The target was a bacterial SMI1/KNR4 family protein: MEQLLTKTEMPEWFSYPREFLRIVEQNLLNFDPWIILEGERLRVRFGGLKKRYPNRNIIPFACREDNDDVACWDKNSRHQVIIIHDFASEGYEYVGKFDSFWDWLRTALEATIEYNE

The starting nanobody, numbered sequentially along its chain, was: QVQLVESGGALVQPGGSLRLSCAASGFTFRIYPMRWYRQAPGKEREWVAYIAYGIGYTSYEDSVKGRFTISRDDARNTVYLQMNSLKPEDTAVYYCAKVLSYIPDDAYASWGQGTQVTVSS

The predicted pose of the binder on its target:
């Protein structure tokens, strides 16, 4: 099983941001409580989000280990990251937003630091 | 243990302004959405303002739009409510809450003790 979504698995509108690929190449995958989604977990979450939120065009890349928050790229807000509280009733799942993958990563790292203080 | 401590409530004249603060501890504040609620005597608790985490989608109950502003300072673990153009109907105890989603789910919300705002001439 491939680590990330393949070209045949991705929607036409999507390609992975270069900065995300660099983080994955460096094996920087765990920002407890956030973890980068890979392999089967990525595909199960992607499929589940499509079923639960059929009116969204989103690609998950990370999830919280401590709740149902999922970080996603969104077709309608290129370059931005949105946070979906998965399994929330449709229309009520949007709980966070970042201007870029780097802004999300900065927050994830600060959260990791605070979690261990 | 989650702790939320509201402050800044006072007696003010109509048209006045107040800034409420809510100091948070016992959880990783920067990765949770936050909400202000209020409850007037004899009334049900009602939501007032919501802030997502990150760069912050905000949303407001219709009667406070344009007058109230929610904000957060993740470095200080604090959420604020700036209240301008206060009206007698804004009189209530104001509570901040740690929430999981955009819609209130009282079963899992964590609440502060509240701070009293009184608007009267």
């Amino acid at each position: 099983m491939e680590q990330l979504l393949t070209k045949t698995e991705m929607p036409e509108w999507f390609s992975y941001p270069r900065e995300f690929l660099r983080i994955v190449e460096q094996n920087l995958l765990n920002f407890d409580p956030w973890i980068i989604l890979e392999g089967e977990r990525l595909r199960v979450r992607f499929g589940g989000l499509k079923k639960r939120y059929p009116n969204r065009n989103i690609i998950p890349f990370a999830c919280r280990e401590d709740n149902d928050d999922v970080a996603c790229w969104d077709k309608n807000s290129r370059h931005q990251v949105i946070i979906i509280h998965d399994f929330a009733s449709e229309g009520y799942e949007y709980v966070g937003k970042f201007d870029s993958f780097w802004d999300w990563l900065r927050t994830a790292l600060e959260a990791t630091i605070e979690y261990n203080e | 243990q989650v702790q939320l401590v509201e402050s800044g409530g006072a007696l003010v004249q109509p048209g006045g302004s107040l800034r409420l603060s809510c100091a948070a501890s016992g959880f990783t504040f920067r990765i949770y959405p936050m909400r202000w609620y209020r409850q007037a005597p004899g009334k049900e608790r009602e939501w007032v303002a919501y802030i997502a985490y990150g760069i912050g989608y905000t949303s407001y109950e219709d009667s406070v739009k344009g007058r109230f502003t929610i904000s957060r300072d993740d470095a200080r673990n604090t959420v604020y409510l700036q209240m301008n153009s206060l009206k007698p109907e804004d009189t209530a105890v104001y509570y901040c809450a740690k929430v999981l989603s955009y819609i209130p789910d009282d079963a899992y919300a964590s609440w502060g003790q509240g701070t009293q705002v009184t608007v009267s001439s």

All structures and binding effects described here came from computation, not experiment.

The first trial changed S to K at position 101, in CDR3, where the serine rested against the target's H85. The predicted effect was strongly negative, and the starting design remained the incumbent. The variant could not be placed reliably on the target, perhaps because lysine was too long for the space beside H85.

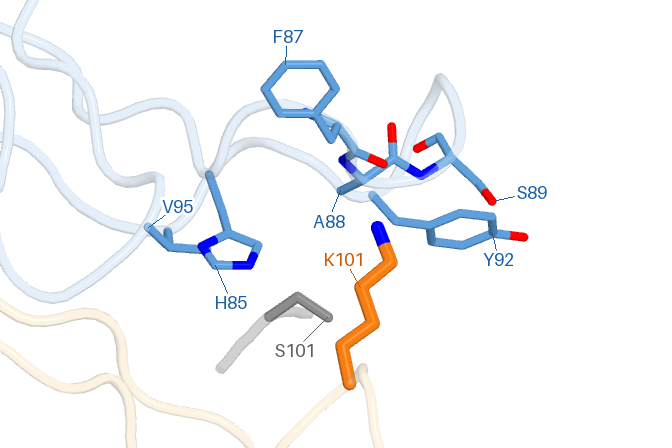
S to K at position 101, overlaid on the earlier design's pose, with the old side chain gray, the new one orange and target residues including H85 and Y92 blue. Dashes in these pictures mark polar contacts in a single prediction; only those that persist from model to model count as bonds in the text.

Next came Y to S at position 32, a CDR1 site that only grazed the target's R64, D66 and N67. The variant underperformed the incumbent in silico. Its binding mode was uncertain, hinting that the tyrosine mattered more than its light contacts implied.

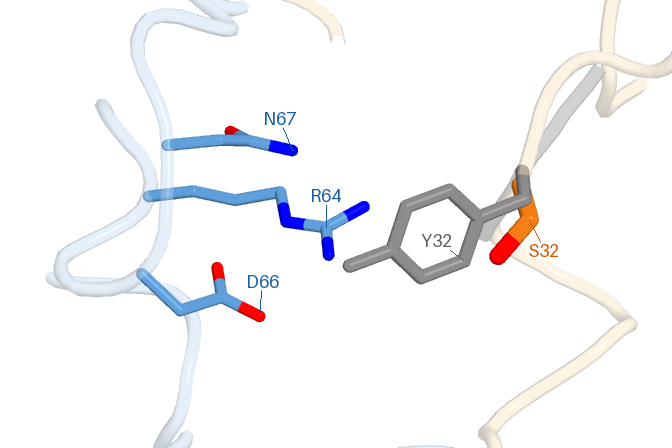
Y to S at position 32, near target R64, D66 and N67.

The same lightly engaged tyrosine was then edited from Y to V at position 32. This was predicted to be strongly deleterious, and no dependable complex emerged. Both serine and valine probably lacked the reach to meet this polar target loop.

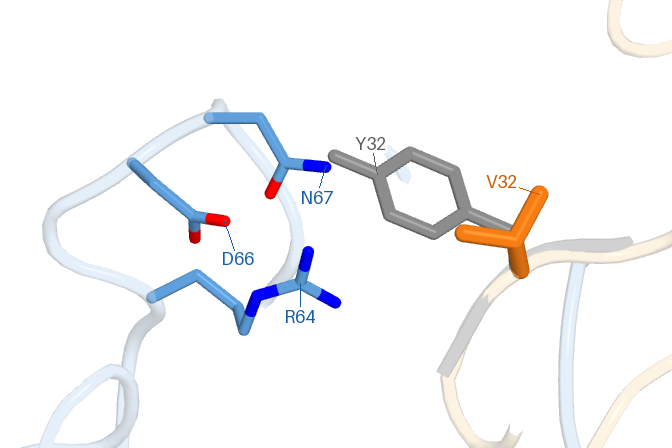
Y to V at position 32, overlaid on the earlier pose beside target R64, D66 and N67.

In CDR2, A to L at position 52 enlarged a residue that sat against the target's V95. The predicted effect was large and negative. With no convincing placement to inspect, the likeliest explanation was that leucine crowded a gap sized for a methyl group.

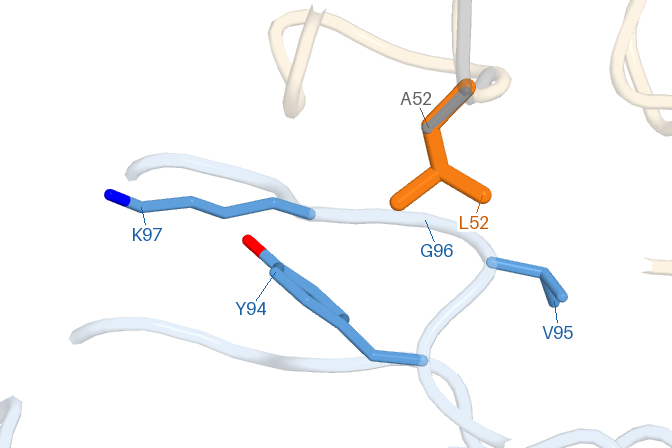
A to L at position 52, overlaid on the earlier pose beside target Y94 through K97.

Y to R at position 50 replaced a CDR2 ring that brushed the target's Y94 and V95. The edit was predicted to be deleterious and left the binding geometry unresolved. A flexible, charged chain may have been a poor substitute beside these largely hydrophobic residues.

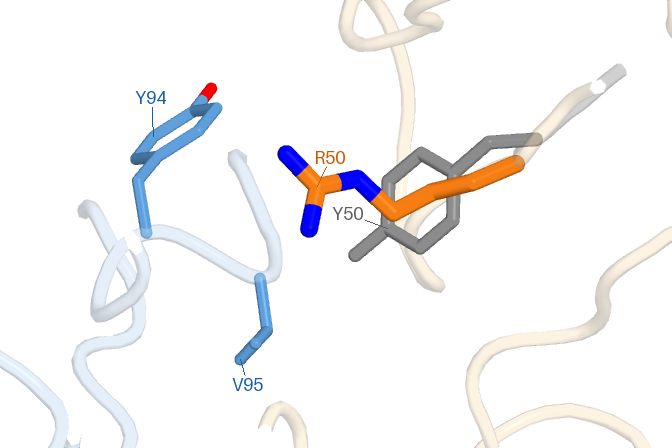
Y to R at position 50, near target Y94 and V95.

T to V at position 28 altered a CDR1 residue lying against the target's A111. This variant outperformed the starting design in silico and became the incumbent. Valine kept that contact and added E114 and Y115 on the same target helix. Exchanging a hydroxyl for a methyl probably let a similarly shaped side chain fit the helix's nonpolar surfaces better.

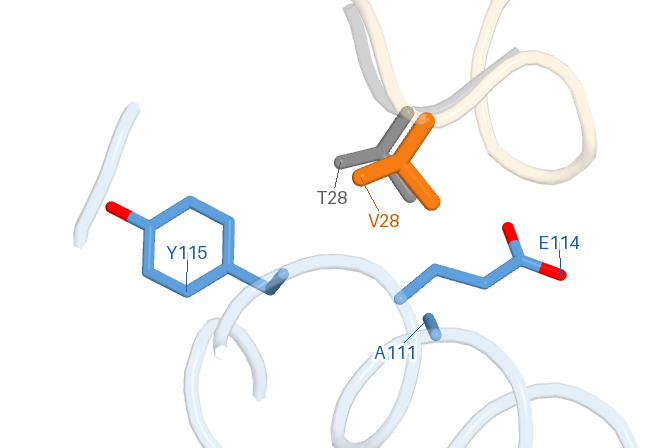
T to V at position 28, with target A111, E114 and Y115.

I to G at position 55 removed a CDR2 side chain that touched the target's K97, F98 and D99, at a site also joined to K97 by a backbone hydrogen bond. The predicted effect was strongly negative, with no trustworthy arrangement of the complex. Lost packing and added flexibility may both have loosened the loop.

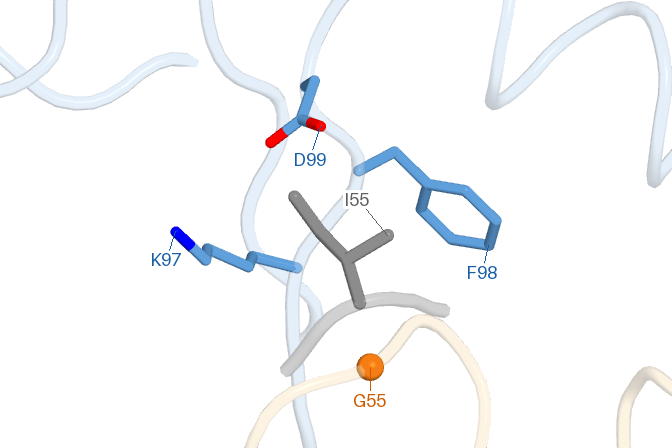
I to G at position 55, with target K97, F98 and D99.

I to W at position 31 enlarged a CDR1 residue that nestled among the target's P33, R64 and A111 and bonded to R64 through its backbone. It was predicted to be deleterious. Tryptophan kept those contacts and also reached target W34, F98, T107 and A108, while the binder's R30 gained a salt bridge to E110. However, the binder's V28 lost A111 and E114, suggesting that the bulky ring won its contacts by displacing the rest of the loop.

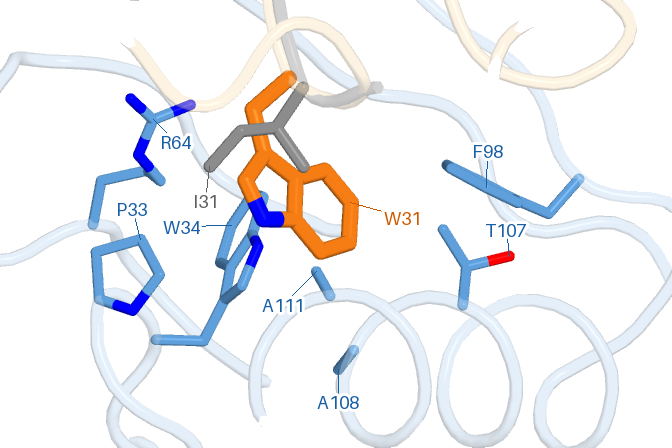
I to W at position 31, among target P33, W34, R64, F98 and A111.

P to W at position 33 of the binder replaced a proline in marginal contact with the target's V95. The variant underperformed badly in silico and had no well-defined placement. Tryptophan may have been too large, or CDR1 may have needed proline's rigidity.

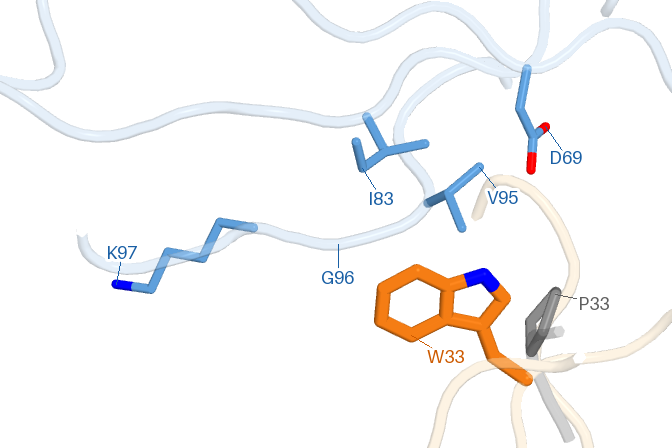
P to W at position 33, near target D69, I83 and V95.

L to N at position 100 changed a CDR3 residue that skimmed the target's H85 and V95. The edit was predicted to be neutral and was not kept. Asparagine retained only a faint contact with H85, consistent with neither side chain contributing much.

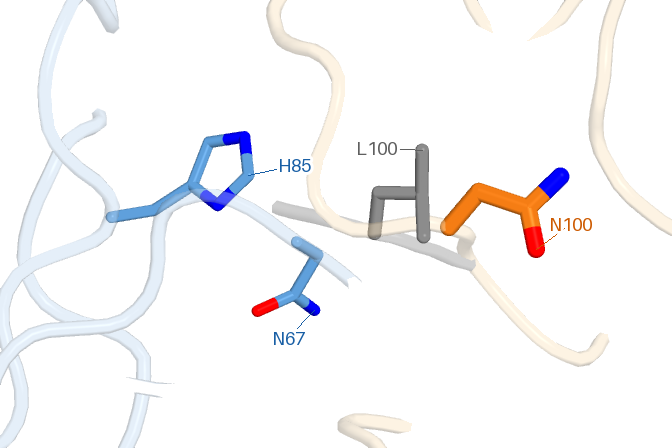
L to N at position 100, near target N67 and H85.

Y to R at position 57 replaced a CDR2 ring that leaned on the target's Y94. The predicted effect was negative. Arginine still touched Y94, but the binder's Y53 lost its backbone hydrogen bonds to target V95 and K97, and took over from A52 in packing against V95. A positive charge near K97 may have disturbed the pairing of the two backbones.

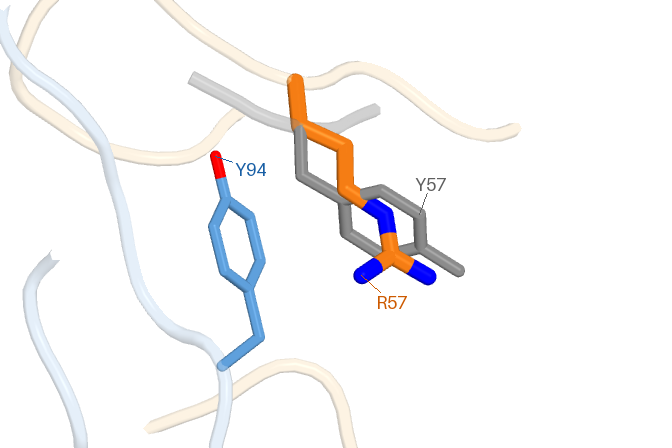
Y to R at position 57, with target Y94.

G to L at position 54 added a side chain where CDR2 passed lightly over the target's K97 and F98. This was predicted to be highly deleterious, and the complex could not be modelled with confidence. The loop probably required glycine's small size or its unusual backbone angles.

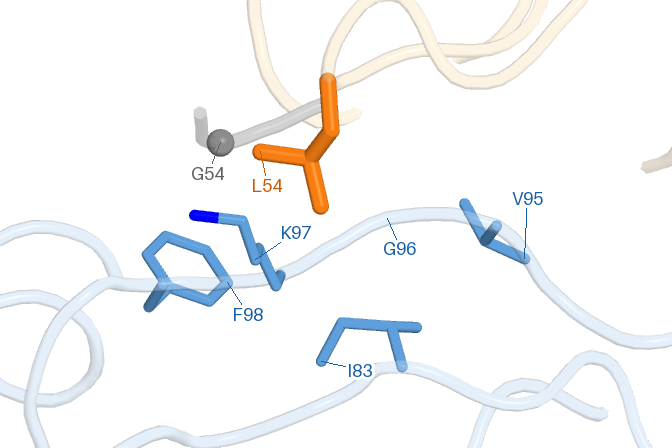
G to L at position 54, near target V95, K97 and F98.

Y to D at position 57 put an acid in place of the ring resting on the target's Y94. The predicted effect was strongly positive, and this variant, still carrying V28, became the incumbent. Aspartate kept contact with Y94, hydrogen-bonded to it and formed a salt bridge with target K97. Elsewhere in the binder, Y32 bonded to target D66, Y50 bonded to the Y94 backbone and P33 settled against V95, although I55 lost D99. Given the opposite result with arginine, charge complementarity was the likely cause.

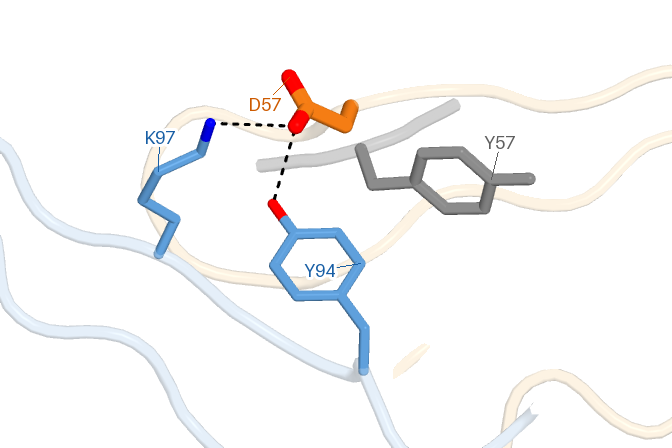
Y to D at position 57, with target Y94 and K97.

I to G at position 55 was then repeated on this incumbent, where isoleucine lay against the target's K97 and paired with its backbone. The variant underperformed in silico, though by less than before. The backbone bond survived, but the side-chain packing disappeared, as did the bond from binder Y32 to target D66. D57 may have anchored the loop enough to cushion the loss.

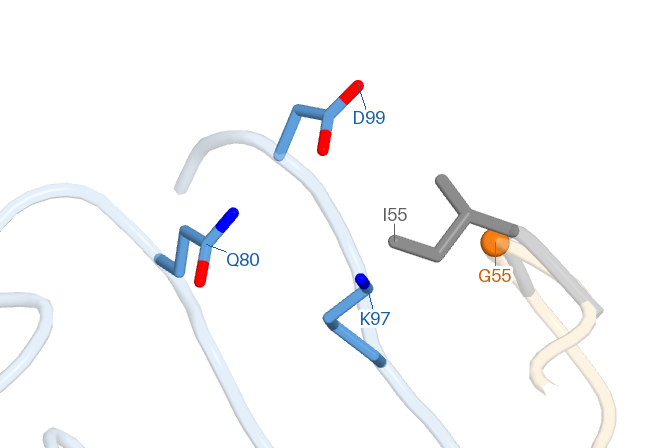
I to G at position 55, with target Q80, K97 and D99.

D to L at position 57 replaced the acid that bonded to the target's Y94 and K97. It was predicted to be severely deleterious. Leucine touched Y94 but made neither polar link, and hydrogen bonds from binder Y32 to target D66 and from the binder's L100 backbone to H85 also vanished. Since every residue tried here touched Y94, the carboxylate appeared to be what set aspartate apart.

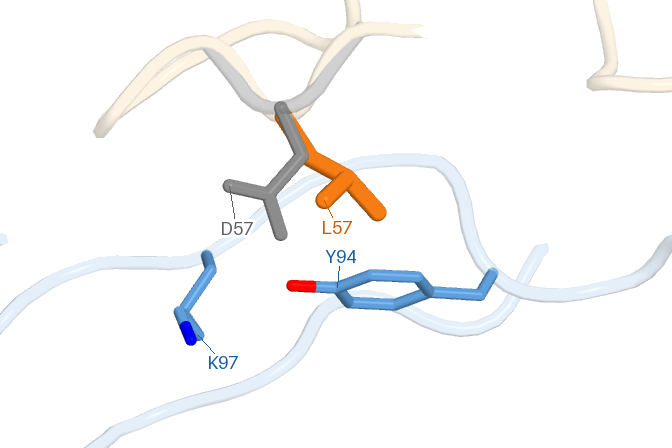
D to L at position 57, with target Y94 and K97.

G to Y at position 54 introduced a ring where glycine scarcely met the target's K97 and F98. The predicted effect was sharply negative. Tyrosine reached target F98 and D103, but the binder lost backbone hydrogen bonds from Y53 to K97 and from L100 to H85, along with A52's contact with V95. As with leucine, added bulk seemed to prevent CDR2 from seating closely.

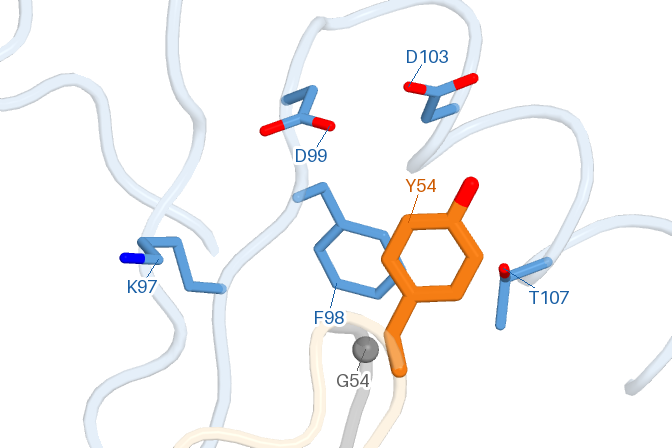
G to Y at position 54, near target K97, F98 and D103.

I to H at position 31 exchanged a residue that touched the target's R64 and A111 and held R64 through a backbone hydrogen bond. The variant underperformed the incumbent in silico by a wide margin. Histidine kept that bond and the A111 contact and hydrogen-bonded to target W34, but the binder's R30, Y32 and L100 each lost an interaction. Together with the tryptophan result, this suggested that the site suited an aliphatic side chain better than a ring.

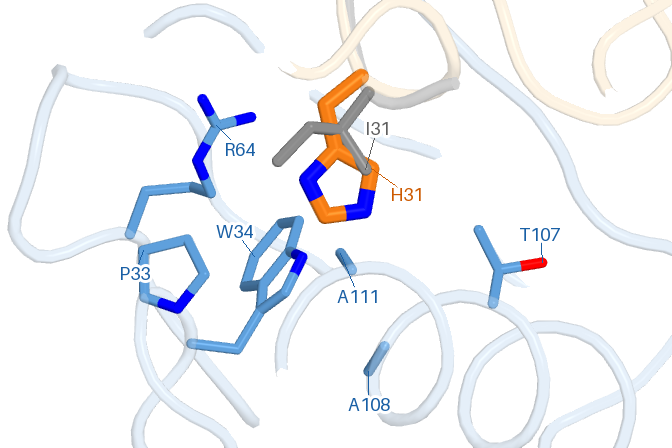
I to H at position 31, among target W34, R64 and A111.

Y to G at position 102 stripped the ring from a CDR3 residue that lay against the target's Y92 and paired with its backbone. The edit was predicted to be beneficial and joined V28 and D57 in the incumbent. Glycine preserved the backbone bond, while the ring's packing and the bond from binder Y32 to target D66 were lost. The contacts did not explain the gain, though glycine may have eased the loop's geometry.

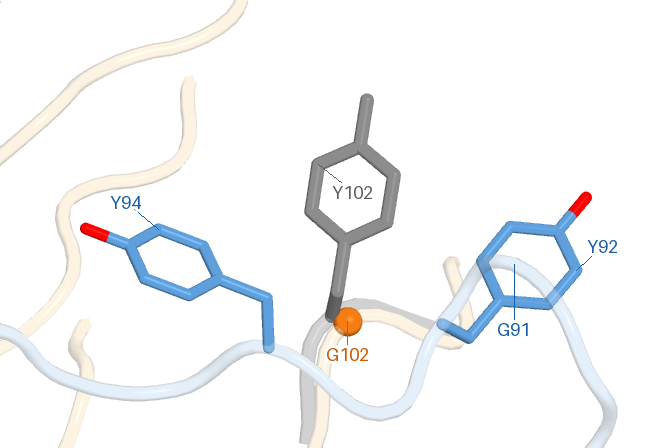
Y to G at position 102, with target G91, Y92 and Y94.

R to P at position 30 removed a CDR1 arginine that ran along the target's T107 and E110 and formed a salt bridge with E114. The predicted effect was neutral, so the incumbent stood. Proline made no persistent target contact, while binder Y32 regained its bond to D66. The salt bridge may have been worth little, or a stiffer loop may have offset its loss.

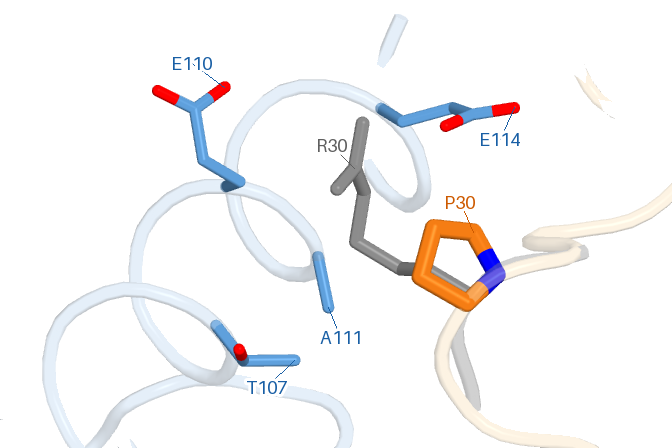
R to P at position 30, near target T107, E110 and E114.

The best design combined T to V at position 28, Y to D at position 57 and Y to G at position 102. It far outperformed the start in silico, and its interface was modelled with confidence.

Its sequence was: QVQLVESGGALVQPGGSLRLSCAASGFVFRIYPMRWYRQAPGKEREWVAYIAYGIGDTSYEDSVKGRFTISRDDARNTVYLQMNSLKPEDTAVYYCAKVLSGIPDDAYASWGQGTQVTVSS

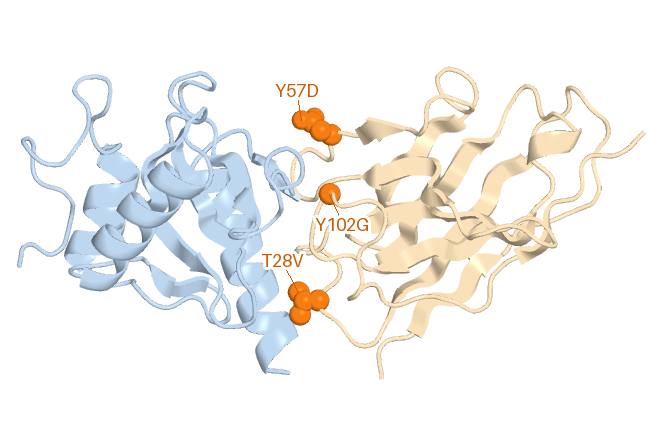
The whole final complex, with the target pale blue, the binder pale orange and the side chains that differ from the start as orange spheres.

Overall, the predictions favored a binder whose CDR2 lay closely along the target from Y94 to F98. The binder's Y53, never itself edited, paired with the backbone of V95 and K97, hydrogen-bonded to D69 and contacted I83, V95 and F98. Around it, the preferred residues were tyrosine at 50, a small alanine at 52, glycine at 54 and a hydrophobic isoleucine at 55. The largest gain came from aspartate at 57, which engaged target Y94 and K97 together.

In CDR1, the predictions favored aliphatic side chains at 28 and 31 against the target helix around A111, with tyrosine retained at 32 and proline at 33. CDR3 met the target's H85 and Y92 partly through its backbone, and did best with serine at 101 and glycine at 102. Positions 30 and 100 each tolerated the one substitution tried.

The predictions argued against added bulk at binder positions 33, 52, 54 and 101, rings at 31, smaller side chains at 32 and 55, arginine at 50 or 57, and leucine at 57. Extra side-chain contacts were a poor trade when they cost neighboring residues their packing or backbone hydrogen bonds.